# Design review: a nanobody against a Pseudonocardiaceae PRC-barrel domain protein

Target sequence: MTQALEWVAYRGAPLYDEDGNVIGSIEEFFVETDDGPPAWAVVINEAEPATRSYVPMRDARRADDGQGLQVSVDGDTVRDAPRTQADDDLSGEQERQLYEHYGQDYPDGQRSEDTDNEERKPGLLQRLFGRDSR

Starting nanobody (VHH): QVQLQESGGGLVQAGGSLRLSCAASRSLDGMFGLNWYRQPPGMQRELVATILSGGRIEYADSVKGRFTISRDRARNTVYLQMNSLKPEDTGVYYCNALELKREFGRLKSYWGQGTQVTVSS

The two are predicted to dock like this:
Amino acid sequence: MTQALEWVAYRGAPLYDEDGNVIGSIEEFFVETDDGPPAWAVVINEAEPATRSYVPMRDARRADDGQGLQVSVDGDTVRDAPRTQADDDLSGEQERQLYEHYGQDYPDGQRSEDTDNEERKPGLLQRLFGRDSR
Amino acid sequence: QVQLQESGGGLVQAGGSLRLSCAASRSLDGMFGLNWYRQPPGMQRELVATILSGGRIEYADSVKGRFTISRDRARNTVYLQMNSLKPEDTGVYYCNALELKREFGRLKSYWGQGTQVTVSS
């Protein structure tokens, strides 16, 4: 949990891509386990403040300028990834698309294509940390 | 969802003391962490003190022995007692409550507006 407390200080700070270009400003983080490091950052591009991008934090480190964090992803890859509106939660389908987009293993393992279940079925992050919000 | 408001900042001479308060709009029970951060002029925000779930308290090395974090559960208030203040303690101090949303894995932060602390030499 220490790294999560450390990264939380960077709310409002820039997140840089692999080339040092600004992806946006950091808003929030997600973890995959209670005591694990942050797995994702929620990022705002000021040019599109109504939307939120989700950036993998697996390889994050302090930027050389001492002001923000840097990741090893390409900025165009972030632009092409699933995004949400500012007040929306990720759906389970958007979450799966996000993992697939960045080439990361979705911990649910065997994926079931159950189209009879509505799009409201909780995603992996929701199921790992309990029932739906509320 | 949770509103936090800091108070108690101000101008103080080196060697002096201040007590910061952080009033919450509702109970902070169950929070993953209750934290004070500070942002010195021109620098990145840094962790100063934390009360973790389970009650463990931790401090940055630069403030150990001088600062004390505490809380009053009945008043939904977190405090930072700052003694033996130094010019390098100057900065904006932020109260933070960190919630781990169990259903979503989201680390939801609630931040106050900040209160300025200026320590004159």

The site has two parts. Nanobody Y37, Q44, L47, L98 and W111 cover a mostly helical patch spanning target L5 to R11. In CDR3, G105 and L107 pair backbones with target strand residues V31 and F29, while R106 and K108 form salt bridges with target E28.

Numbering is sequential along each chain, and replacements are always the nanobody's. All structures and outcomes are computed predictions, not measurements. Each round edits the parent, the best design so far.

## Round 1

The E103M, F104H, S109N variant is likely to bind far less avidly than the parent. It has no reliable pose. Histidine may be a poor substitute for the phenyl ring against target Q126, though the replacements cannot be separated.

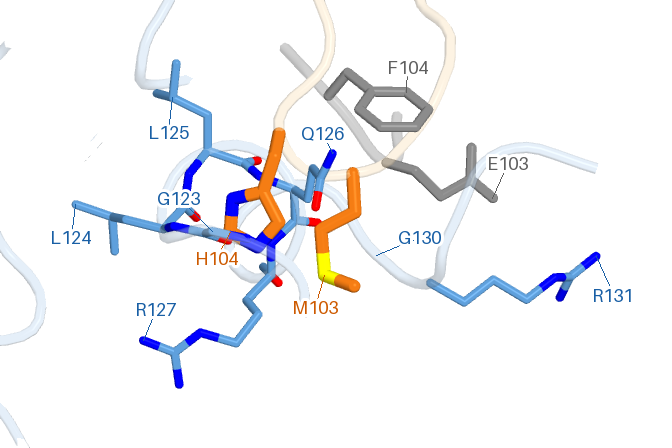
F104H and E103M overlaid on the parent's pose near target Q126, with old side chains gray, new ones orange and target residues blue. These views use one predicted model apiece and draw its polar contacts as dashes; some don't hold up in repeat predictions, and the text doesn't count them.

## Round 2

With G33S, S53N and E103P, predicted affinity rises, and this variant becomes the parent. S33 grazes target L5, N53 makes no lasting contact, and position 103 shifts from brushing target Q126 to brushing R111 and T115. Framework R45 gains hydrogen bonds to the target backbone at A9 and R11. Proline may stiffen CDR3 usefully, but its effect is not isolated.

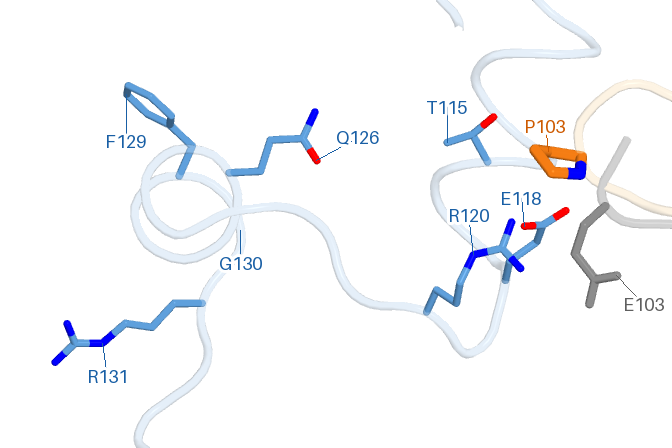
E103P near target T115 and Q126.

## Round 3

L98V, K108T and S109Y are expected to weaken binding sharply. No dependable complex emerges. Threonine cannot keep the salt bridge to target E28, and the shorter valine may fall short of target V8.

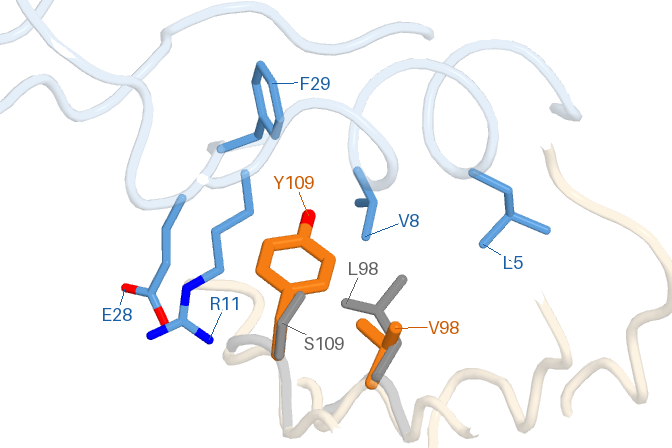
S109Y and L98V on the parent's pose, near target V8, R11 and E28.

## Round 4

The N35D, R102D, K108H variant is likely to bind much more weakly than the parent. Its placement is uncertain. The parent's R102 and K108 form salt bridges with target D34 and E28, so a more negative binder plausibly suits this acidic surface poorly.

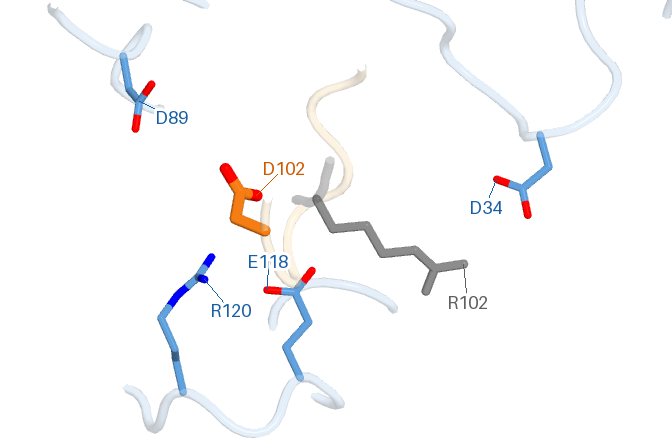
R102D on the parent's pose, near target D34 and D89.

## Round 5

With L98Y, R106K and L107F, much predicted affinity is lost. The pose is unresolved. Charge is preserved, but the new rings may crowd target V8, F29 and V31, and lysine may cover target F30 less well than arginine.

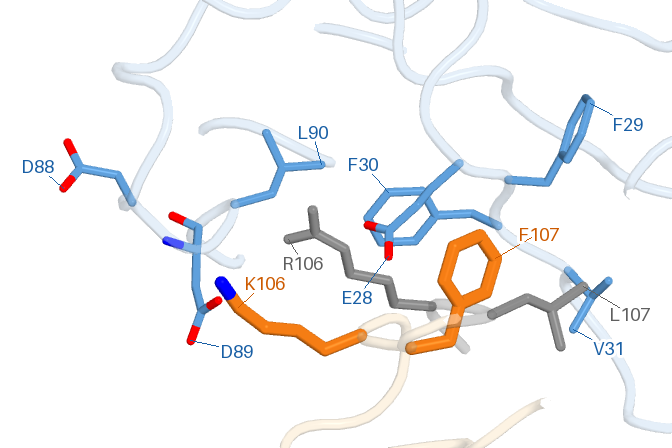
L107F and R106K on the parent's pose, along target E28 to V31.

## Round 6

P103E, F104K and G105I are expected to weaken binding greatly. E103 meets target R127, and I105 keeps its backbone bond while reaching target L124, R127 and L128. However, K104 lies against target D34, leaving the phenylalanine's seat around target F30 and L90, and nanobody R45 loses its bond to target A9. The new contacts apparently do not compensate.

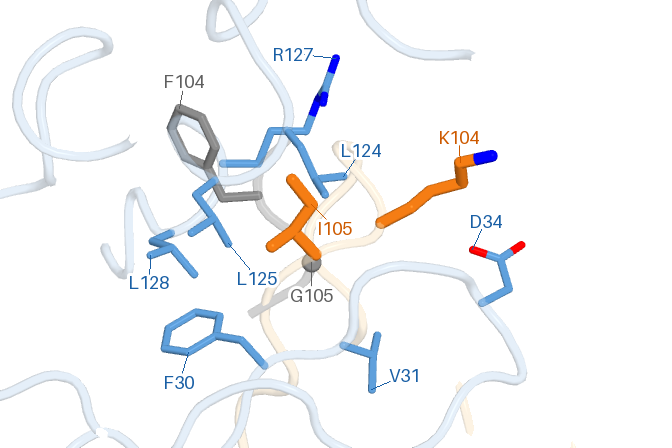
F104K and G105I near target D34 and L124, with the parent overlaid on the new pose.

## Round 7

The S33N, N96R, G105L variant is likely to bind far less tightly than the parent. It cannot be placed reliably. S33 and N96 only skim the target helix, whereas G105 bonds to target V31; extra bulk in either region may disturb the fit.

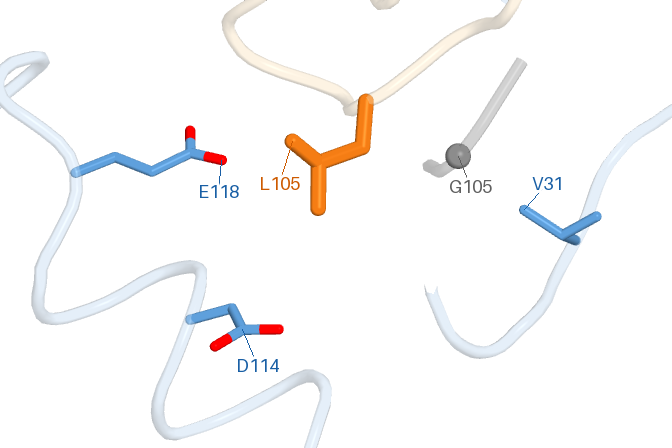
G105L on the parent's pose, beside target V31.

## Round 8

With E58N, L100M and F104L, predicted affinity falls. N58 loses faint contact with target M1 and T2, while M100 keeps target D34 and adds V31. L104 touches target F30 and L125 but gives up the patch around target L90 and the backbone bond to target R111, which may outweigh those additions.

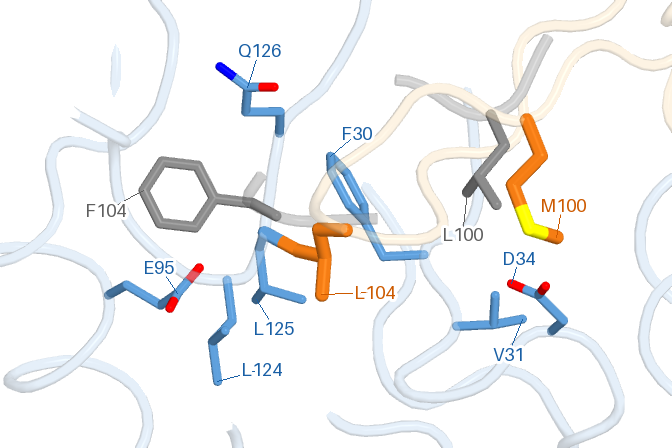
F104L and L100M near target F30, V31, D34 and L125.

## Round 9

P103Y, R106N and L107R are expected to weaken binding severely. No trustworthy pose results. Asparagine removes a salt bridge to target E28, and arginine would put charge against nonpolar target F29 and V31, both plausible costs.

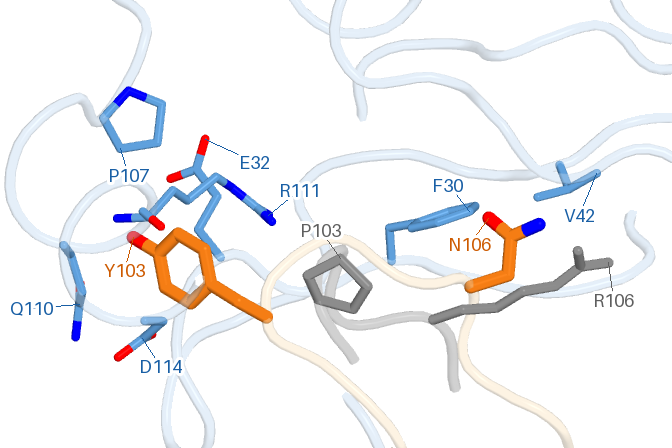
P103Y and R106N on the parent's pose, near target F30 and R111.

## Round 10

The T50W, L98I, S109R variant is likely to bind far less avidly than the parent. Its contacts are unresolved. T50 and L98 rest on target L5 and V8, where a large ring or altered branching may fit badly.

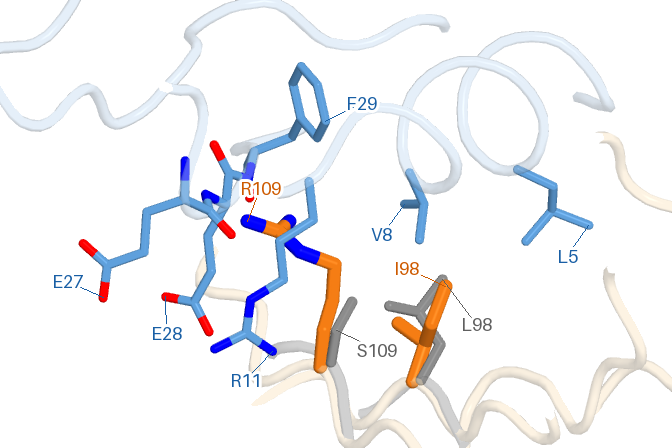
S109R and L98I on the parent's pose, near target V8 and R11.

## Round 11

With N96R, L100Q and P103K, predicted affinity drops steeply. The nanobody docks differently: R96 hydrogen-bonds to the backbone of target R11, Q100 trades target D34 for glancing contacts with E27, I44 and R52, and K103 has no steady partner. The new bond seemingly cannot offset the rearrangement.

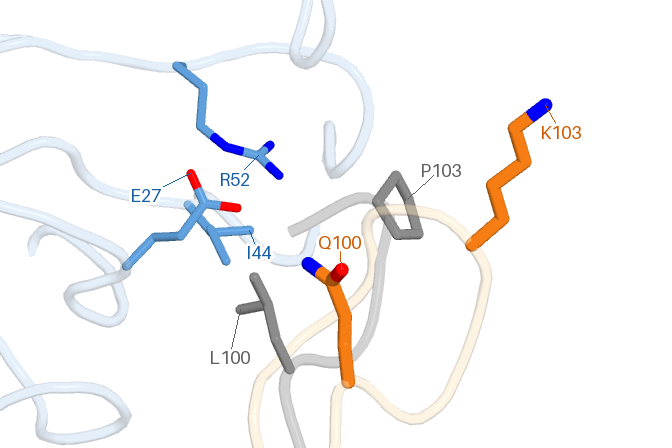
P103K and L100Q with target E27, I44 and R52, the parent overlaid on the new pose.

## Round 12

N35F, R102H and F104V are expected to weaken binding greatly. No clear pose emerges. Possible causes include crowding near target L5, loss of the salt bridge to target D34, and less coverage of target F30.

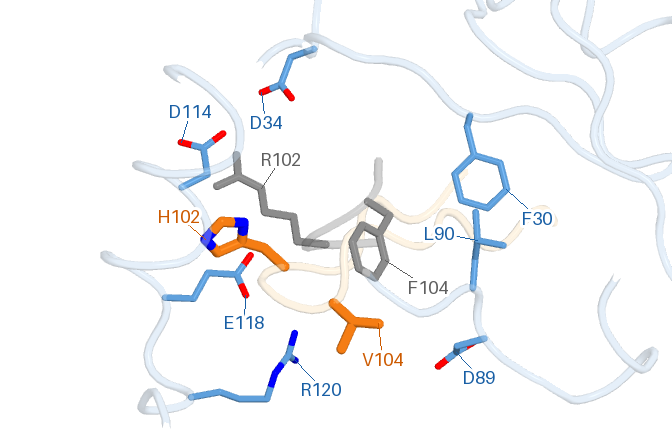
F104V and R102H on the parent's pose, near target F30 and D34.

## Round 13

The F104Y, G105S, S109R variant is likely to bind much less tightly than the parent. Its position is uncertain. An added hydroxyl near target F30 and L90, reduced backbone freedom opposite target V31, or positive charge beside target R11 could each contribute.

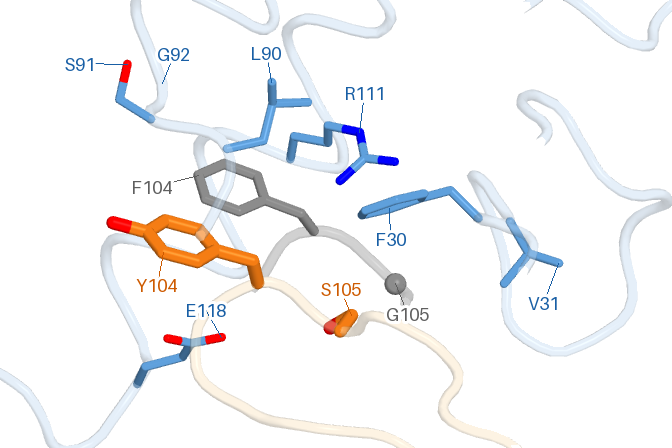
F104Y and G105S on the parent's pose, near target F30, V31 and L90.

## Round 14

With S33K, R56Y and L100M, much predicted affinity is lost. There is no reliable pose, and the parent's contacts explain little: R56 has no steady partner, and methionine preserves position 100's contact with target D34 in round 8. Lysine beside nonpolar target L5 is one suspect.

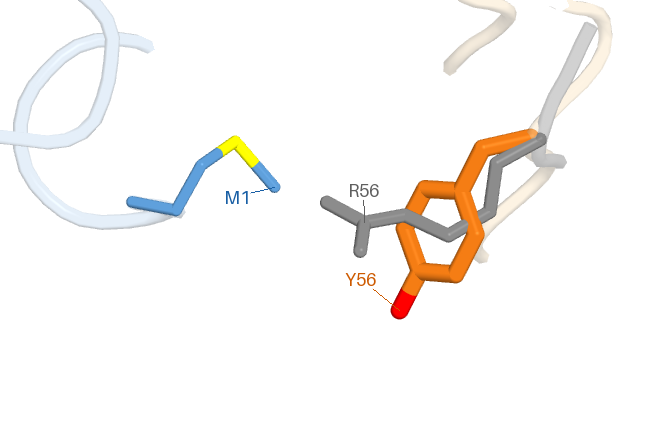
R56Y on the parent's pose, with target M1.

## Round 15

M31F, F32K and G55D are expected to improve binding, and the variant becomes the parent. Position 32 exchanges packing against target D34 for a salt bridge with target D35, while positions 31 and 55 still lack steady contacts. Framework Q44 moves its hydrogen bond from the backbone of target A9 to that of Q67. Pairing lysine with the acidic loop is the likeliest explanation, though it is not tested alone.

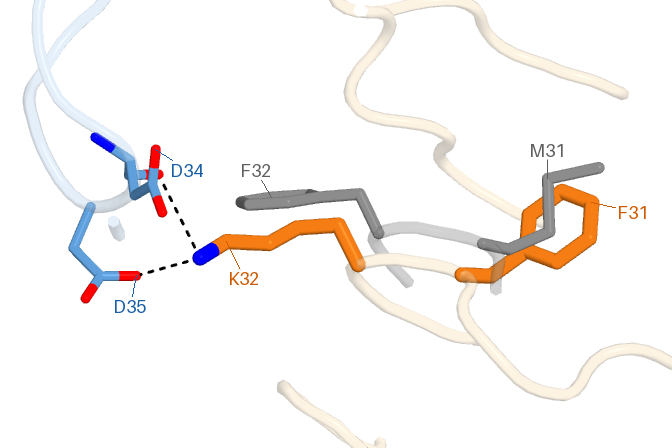
F32K and M31F with target D34 and D35.

## Round 16

The F31M, S33A, R56K variant is likely to bind about as well as the parent, which is retained. A33 grazes target L5 as serine does, and positions 31 and 56 remain without steady contacts. This suggests F31 contributes little to the preceding gain.

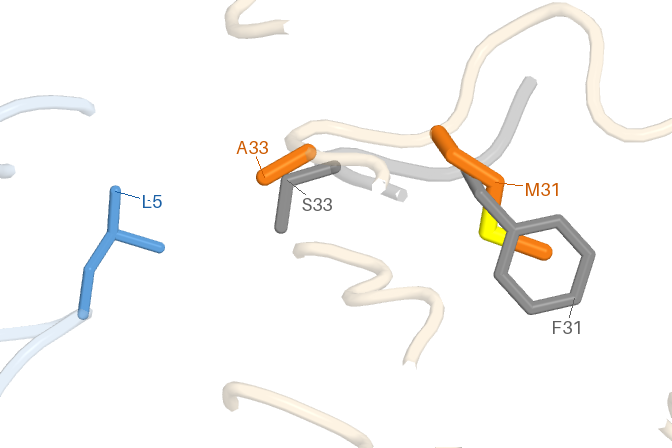
S33A and F31M with target L5.

## What this target wants

The best design comes from round 15 and carries M31F, F32K, G33S, S53N, G55D and E103P. It is predicted to bind far better than the start, with a confidently modelled interface.

Final nanobody: QVQLQESGGGLVQAGGSLRLSCAASRSLDGFKSLNWYRQPPGMQRELVATILNGDRIEYADSVKGRFTISRDRARNTVYLQMNSLKPEDTGVYYCNALELKRPFGRLKSYWGQGTQVTVSS

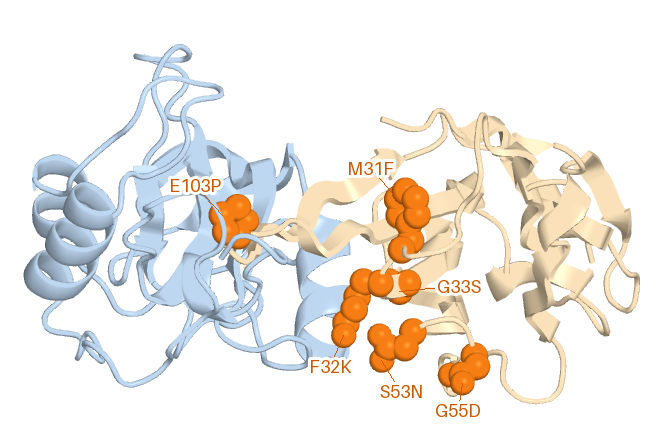
The final complex, with the target pale blue, the nanobody pale orange and side chains changed from the start as orange spheres.

Over the target's L5 to R11 patch, the predictions favor keeping nanobody Y37, L47, T50, L98 and W111 as a largely nonpolar face, with Q44 and R45 supplying hydrogen bonds. Along the target strand, they favor glycine at nanobody 105 and leucine at 107 for backbone pairing, and positive side chains at 106 and 108 for target E28. At the acidic loop, they favor nanobody L100 against target D34 and K32 opposite target D35.

Nanobody F104 is worth keeping, since every variant replacing it is predicted to be weaker. Its partner is uncertain, however: in the final model it rests on target Q126 again.

The predictions argue against removing CDR3's positive charges or enlarging nanobody positions 33, 105 and 109. Because every round combines replacements, these preferences for individual positions remain inferences.